Side-chain swaps in a minibinder against a bacterial acyl-CoA thioesterase

The target was a bacterial acyl-CoA thioesterase: MISKNRGCEYLTFSGKTNFNPLLNMNQQQNITTFRVRYSETDPMGTFYNSRALEWFECGRSEWLRANGLPYTEIEARGVFLPLVESHVRYLGRARYDDQLELTTKAFMDGKVCIRFEASIVHADHGVAVAEGYTIHVCTDHEGKPIRPPVWLTSVLQNQVES

The starting binder was: NLDDILFMVKAFKIRMSNMFKELAARPGPSPEMFEAERKRGKAEMQNLIRILRKDPDGRKQIGEVEAIHKDFIARLDALQAAQ

Computed backbone of the complex, before any changes:
């Protein structure tokens, strides 16, 4: 029930008053590079559509890790981020051994959700492969929605919305 | 609580380290990029200190946060001088 004014205070995004996107650019995103594995392709020679969500998960995990909040530590502290919504737009093909670059950004979405945005391009020429997002509800171990603790929101409050 | 405070300080240290590593991995970073990272690191430190001041256990950690930031700035200065 009670979220202290401190949590709401941190959600005002004090960084918006600084007005320099370059100062916040690296905080907003994490880049994960990987190669398409043979098992990830379909008979048409491109990736199975479901693999985009698995790639999004890799980027989400690496974003959290890069910000000092690896998912294992979040869970060890009693907070869980089950997926409640996903969306993928398929923009291009990717084949076995193509090198892809996945960019991930994270935002608060309302009071209890976190939105991860993802964009995948070919690393060598930048052609788009897929983009989308996932939305996760912050819960306790029993699945009850909770307001994210300050140690989680403090990382999201340092991010500038795109 | 103290565990949450220590976790935030640890996470801040990891973020500062990753900010440095990302800049260090770029070929030929410009003076503008160095200045942007200095400003970003200072802003992140100030935001964390603002959070920590609200809690007695947090106030005890401000010196450590300032030391982490000082080390980050020293690393940026050394990297820029080596350009």
């Amino acid at each position: 029930m009670i979220s202290k004014n401190r949590g709401c205070e941190y959600l005002t995004f004090s960084g918006k008053t600084n007005f320099n996107p370059l100062l916040n650019m690296n905080q907003q995103q994490n880049i994960t590079t990987f190669r398409v594995r043979y098992s990830e392709t379909d008979p048409m020679g491109t990736f199975y559509n479901s693999r985009a969500l698995e790639w999004f998960e890799c980027g989400r995990s690496e974003w959290l890790r890069a910000n000092g909040l690896p998912y294992t530590e979040i869970e060890a502290r009693g907070v869980f981020l089950p997926l409640v919504e996903s969306h993928v737009r398929y923009l291009g093909r990717a084949r076995y051994d193509d090198q892809l670059e996945l960019t991930t950004k994270a935002f608060m979405d309302g009071k209890v959700c976190i939105r991860f945005e993802a964009s995948i391009v070919h690393a060598d020429h930048g052609v788009a492969v897929a983009e989308g997002y996932t939305i996760h509800v912050c819960t306790d171990h029993e699945g009850k929605p909770i307001r994210p603790p300050v140690w989680l929101t403090s990382v999201l409050q340092n991010q500038v919305e795109s | 609580n103290l565990d949450d405070i220590l976790f935030m300080v640890k996470a801040f240290k990891i973020r500062m380290s990753n900010m440095f590593k990302e800049l260090a991995a770029r070929p030929g970073p410009s003076p503008e990029m160095f200045e942007a990272e200095r400003k970003r690191g200072k802003a992140e430190m100030q935001n964390l200190i603002r959070i920590l001041r609200k809690d007695p256990d947090g106030r005890k950690q401000i010196g450590e946060v300032e030391a982490i930031h000082k080390d980050f700035i020293a690393r940026l200065d050394a990297l820029q001088a080596a350009q």

All structures and binding outcomes here were computed, and none was measured.

Step 1 tested the binder swap Glu22→Gln, and the predicted verdict was beneficial. Glu22, on the first helix, had only grazed target Asn26, whereas glutamine hydrogen-bonded to target Asn30. The pose shifted, and binder Arg15 came to rest on target Val155. A neutral amide, able both to donate and to accept hydrogen bonds, probably suited this polar patch. The variant became the baseline.

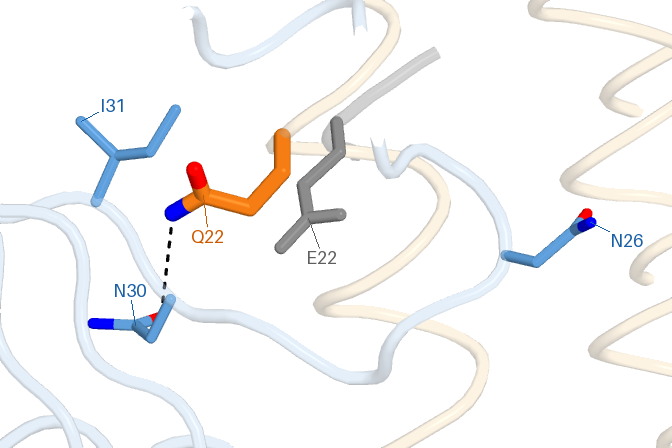
Glu22→Gln, with the old side chain gray, the new one orange and target Asn26, Asn30 and Ile31 blue. Here and below, any dashes link polar atoms that lie close in one sampled model; some don't hold up in repeat predictions, and the text doesn't count them.

In step 2, our model suggested that Asp3→Val/Met8→Glu/Gln22→Arg severely hindered recognition of the target. No reliable pose emerged. Putting a charge where Met8 had lain against target Val150 and Trp151 was a plausible cause, but the swaps were not separated. The baseline stood.

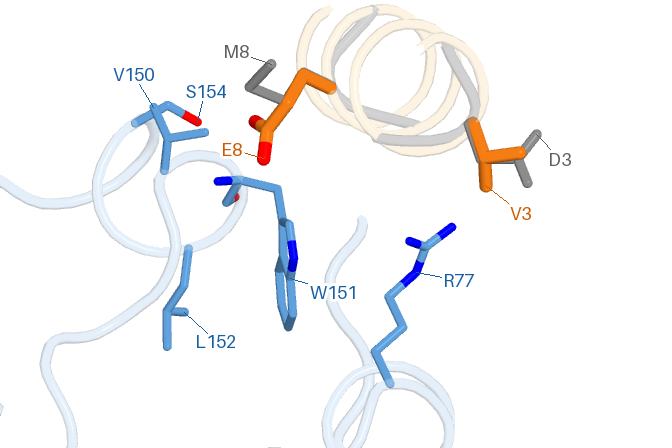
Met8→Glu and Asp3→Val laid onto the earlier pose, near target Arg77, Val150 and Trp151.

Ala11→Asn, placed in the baseline at step 3, left predicted binding about where it was. Both side chains sat against target Gly68, and the amide found no additional partner. Alanine stayed.

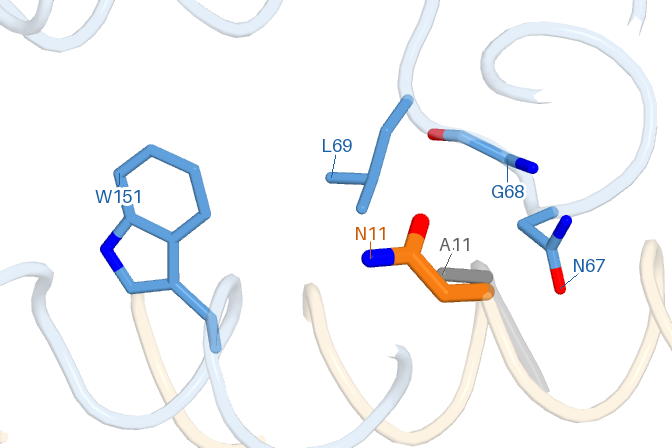
Ala11→Asn beside target Asn67, Gly68 and Leu69.

Step 4 assessed Met8→Val, and the computed verdict was detrimental. Methionine had touched both Val150 and Trp151 of the target, while valine reached only Trp151. Hydrophobic character apparently had to come with enough length, and Met8 was kept.

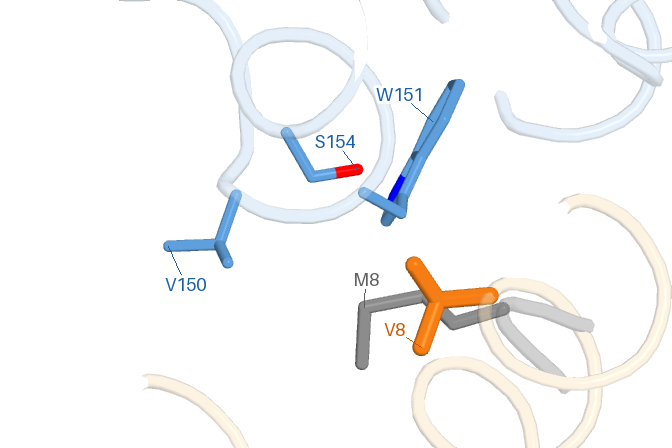
Met8→Val near target Val150, Trp151 and Ser154.

For step 5, the model suggested that Asn18→Tyr hindered recognition. Tyrosine traded a hydrogen bond to the backbone of target Ala66 for one to target Asn30. The pose moved, with binder Asn47 bonding to target Asn158 and binder Arg15 leaving target Val155. The ring may have been too bulky for this site, and it was dropped.

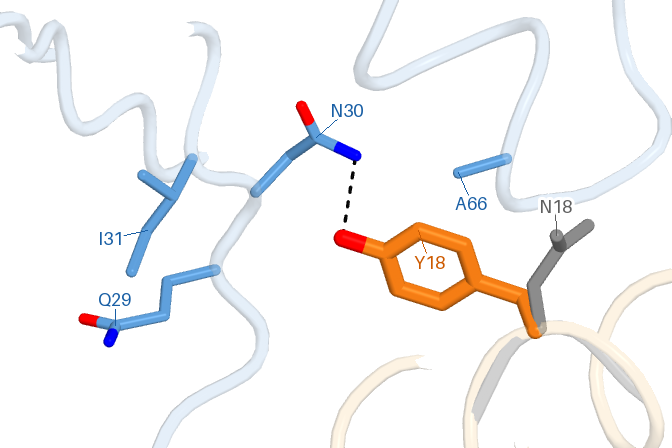
Asn18→Tyr with target Asn30 and Ala66.

Arg15→Thr, introduced in step 6, shifted predicted binding unfavorably. Arginine had spanned target Asn67 and Val155. Threonine hydrogen-bonded to Asn67 but lost Val155, so the new bond seemingly did not repay the lost reach. The baseline was unchanged.

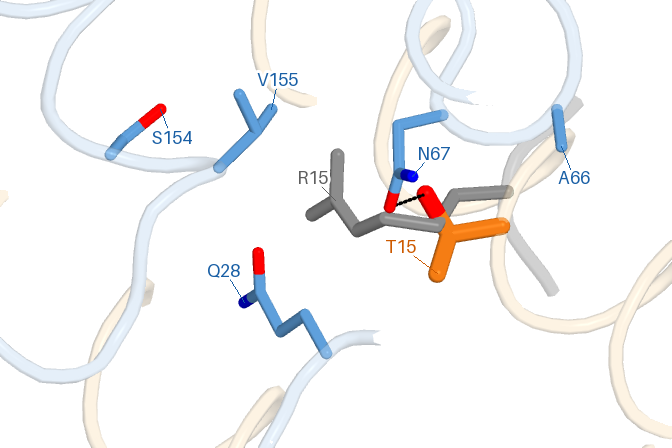
Arg15→Thr near target Asn67 and Val155.

Step 7 tried Arg15→Val, and the prediction was again detrimental. Valine also kept target Asn67 and lost target Val155. Since polar and nonpolar residues of similar shape both fell behind, their short, branched form was the likelier problem. Arginine remained.

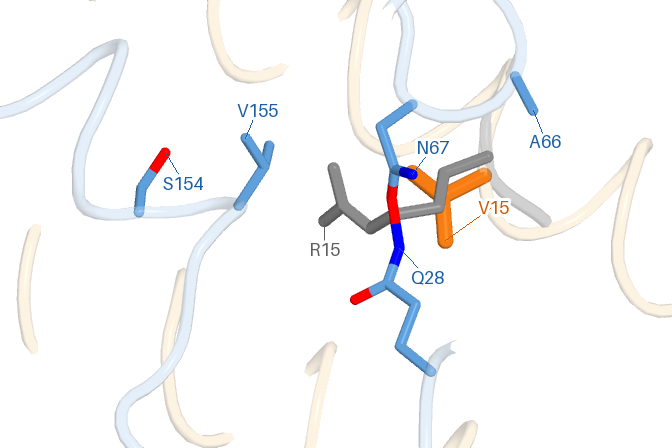
Arg15→Val near target Asn67 and Val155.

In step 8, our model indicated that Arg40→Leu enhanced recognition. From the second helix, arginine had touched target Gln27 and Gln28 and hydrogen-bonded to the Gln27 backbone. Leucine kept only the Gln28 contact, so the contacts did not explain the gain. Leu40 entered the baseline.

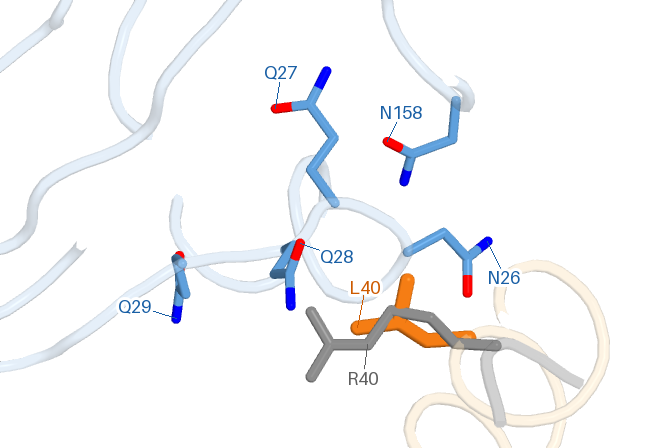
Arg40→Leu alongside target Asn26, Gln27 and Gln28.

Phe7→Ser, placed in that baseline at step 9, shifted modelled binding sharply for the worse. The ring had nestled among target Leu69, Glu73, Arg77 and Trp151, while serine offered only a hydrogen bond to Arg77. Other contacts rearranged, and the losses included binder Asp3's salt bridge to target Arg77. Phenylalanine probably anchored this end of the helix, and it was retained.

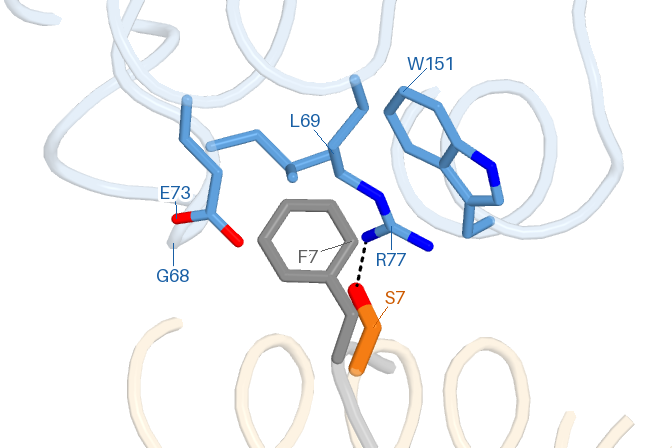
Phe7→Ser among target Leu69, Glu73, Arg77 and Trp151.

Step 10 evaluated Arg15→Met/Glu44→Ala, and the predicted verdict was beneficial. Methionine preserved arginine's contacts with target Gln28, Asn67 and Val155, consistent with a need for length. Glu44 had barely reached target Gln28, whereas alanine lay against target Asn158. Binder Lys39 and Leu40 also met target Val160, although binder Met33 lost its packing against target Met25. Neither swap could be credited alone, and both were carried forward.

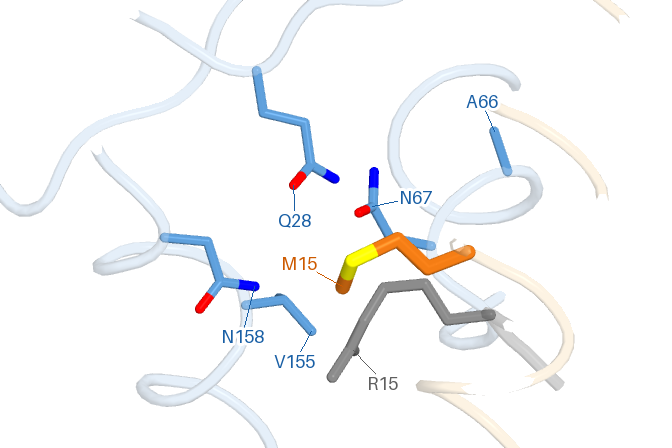
Arg15→Met with target Gln28, Asn67 and Val155.

At step 11, the model suggested that Ile14→Gln/Met15→Ile/Leu40→Phe greatly hindered recognition. Gln14 added target Ala66 and Phe40 spread over more of the target, but Ile15 lost target Gln28 and binder Lys39 left target Val160. Isoleucine branches near the backbone, like threonine and valine, which may have contributed, though any of the swaps could have been responsible. None was kept.

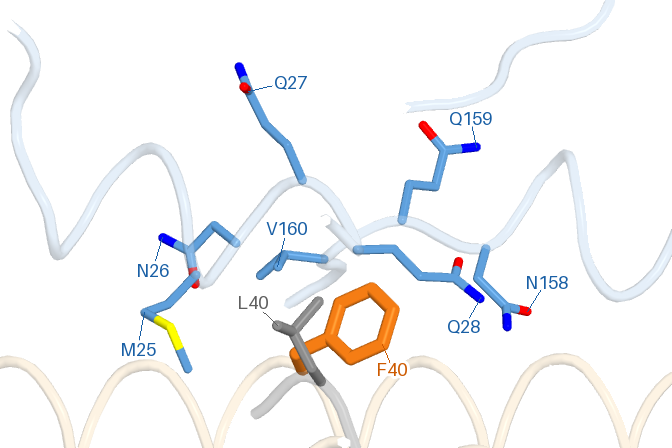
Leu40→Phe near target Asn26, Gln28, Asn158 and Val160.

Asn18→Ser, made in the baseline at step 12, moved predicted binding far in the unfavorable direction. Asparagine had hydrogen-bonded to target Asn30 and rested on target Ala66. The serine variant could not be placed with confidence, so a loss of reach was only a possible explanation. The baseline held.

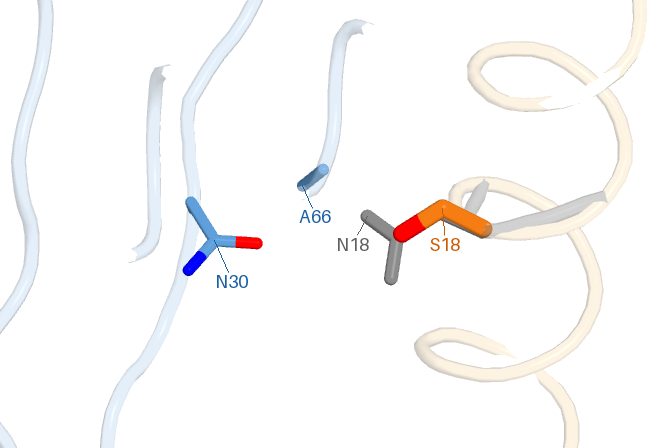
Asn18→Ser laid onto the earlier pose, beside target Asn30 and Ala66.

Step 13 examined Gln22→Val/Asn47→Tyr, and the computed verdict was strongly detrimental. Gln22 had hydrogen-bonded to target Asn30 and the Ile31 backbone, and Asn47 to target Asn158 and the Ser154 backbone. With both amides replaced, no dependable pose remained. Losing those bonds probably mattered, though each swap's share was unknown, and the pair was discarded.

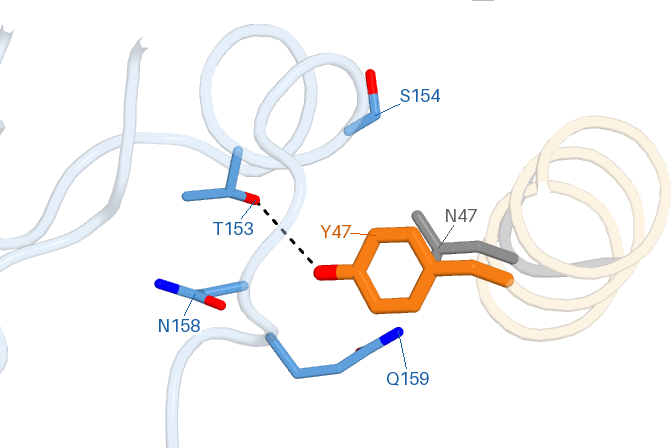
Asn47→Tyr near target Thr153, Ser154 and Asn158.

In step 14, our model suggested that Asp4→His hindered recognition. Histidine still touched target Trp151 but gave up the salt bridge to target Arg77. This pointed to the negative charge as the useful feature, and Asp4 stayed.

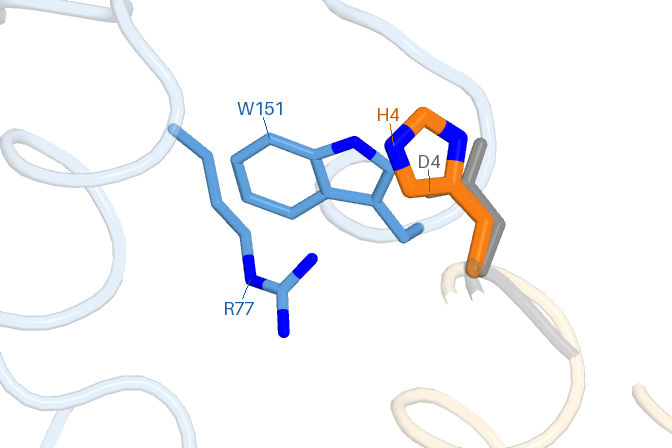
Asp4→His with target Arg77 and Trp151.

Met33→Gln, introduced at step 15, left modelled binding essentially unchanged. Methionine had brushed target Met25, and glutamine merely brushed target Pro21, while binder Met15 lost contact with target Gln28. The position appeared peripheral, and the swap was not adopted.

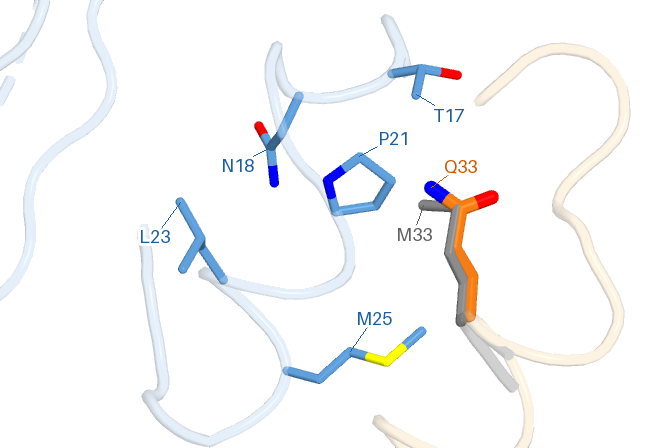
Met33→Gln near target Pro21 and Met25.

Step 16 tested Leu40→Trp/Asn47→Glu, and the prediction was heavily detrimental. Tryptophan touched more of the target, but Glu47 lost the hydrogen bonds to target Ser154 and Asn158 and lay against target Gln157 instead. Binder Met15 and Lys39 also lost contacts. Glutamate cannot donate a hydrogen bond to a backbone carbonyl, and the large ring may have crowded its site, but these explanations could not be separated. The baseline stood.

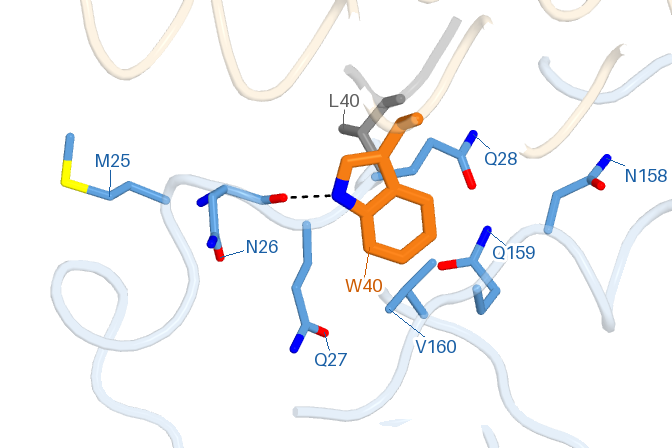
Leu40→Trp among target Asn26, Gln27, Gln28, Gln159 and Val160.

For step 17, the model suggested that Met15→Arg/Asn18→Ser/Asn47→Lys enhanced recognition. Arg15 hydrogen-bonded to target Gln28 and Asn67, Ser18 to the backbone of target Ala66, and Lys47 to the backbones of target Thr153 and Leu156. Binder Gln22 settled against target Ile31, while binder Lys39 and Leu40 left target Val160. Serine alone had fared very poorly in step 12, so its effect seemed to depend on its companions. All three swaps joined the baseline.

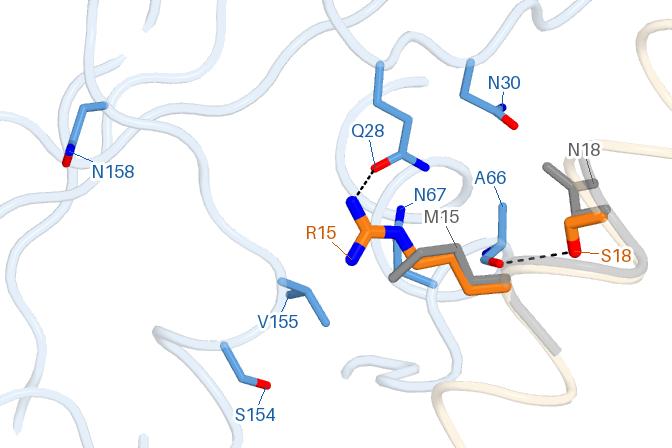
Met15→Arg and Asn18→Ser with target Gln28, Asn30, Ala66 and Asn67.

Phe7→Met/Met33→Trp/Ala36→Tyr, placed in the baseline at step 18, shifted predicted binding unfavorably. Met7 kept most of the ring's partners but lost target Glu73. Trp33 reached target Pro21 and Leu22, and Tyr36 added a hydrogen bond to the backbone of target Gln27. Gains at the edge may have failed to offset a looser anchor, although no swap was isolated. The set was dropped.

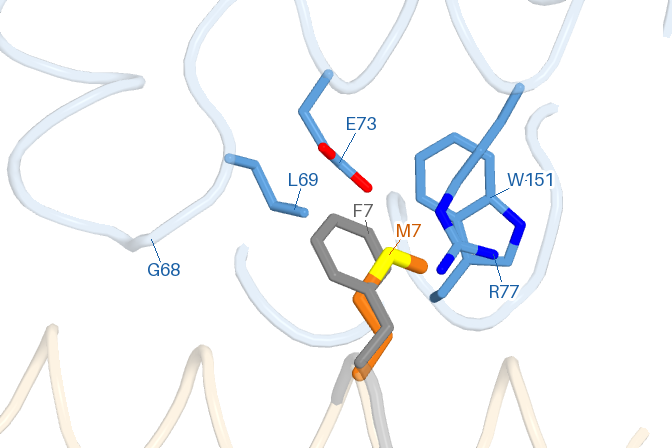
Phe7→Met among target Leu69, Glu73, Arg77 and Trp151.

The best design was therefore the one from step 17, predicted to be far better than the start and modelled with a confident interface. It carried Asn18→Ser/Glu22→Gln/Arg40→Leu/Glu44→Ala/Asn47→Lys, with position 15 back at arginine.

Its sequence was: NLDDILFMVKAFKIRMSSMFKQLAARPGPSPEMFEAERKLGKAAMQKLIRILRKDPDGRKQIGEVEAIHKDFIARLDALQAAQ

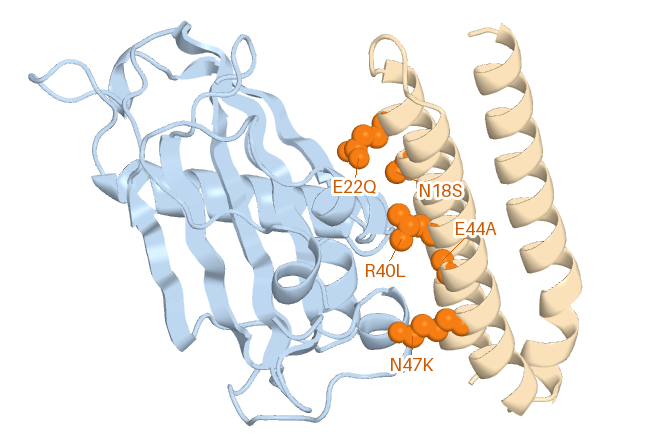
The final complex, with the target pale blue, the binder pale orange and side chains that differ from the start as orange spheres.

On the binder's first helix, the predictions favored an aromatic ring at position 7 and a long hydrophobic side chain at 8, both against target Trp151, with an acid at 4 to pair with target Arg77. They favored a long, flexible arginine or methionine at 15 beside target Asn67, and a neutral amide at 22 near target Asn30 and Ile31. Position 18 suited a compact hydrogen-bonding residue, either asparagine or, together with Arg15 and Lys47, serine. On the second helix, the preferred designs had leucine at 40, alanine at 44 and a donor at 47 that reached the target's backbone.

The predictions argued against shortening binder positions 7, 8 or 15, removing the charge at 4, or placing tyrosine at 18. Large aromatics at 40 and acids at 8 or 47 also looked worth avoiding, though they were tried only alongside other swaps. Across the series, touching more of the target was not enough to improve predicted binding.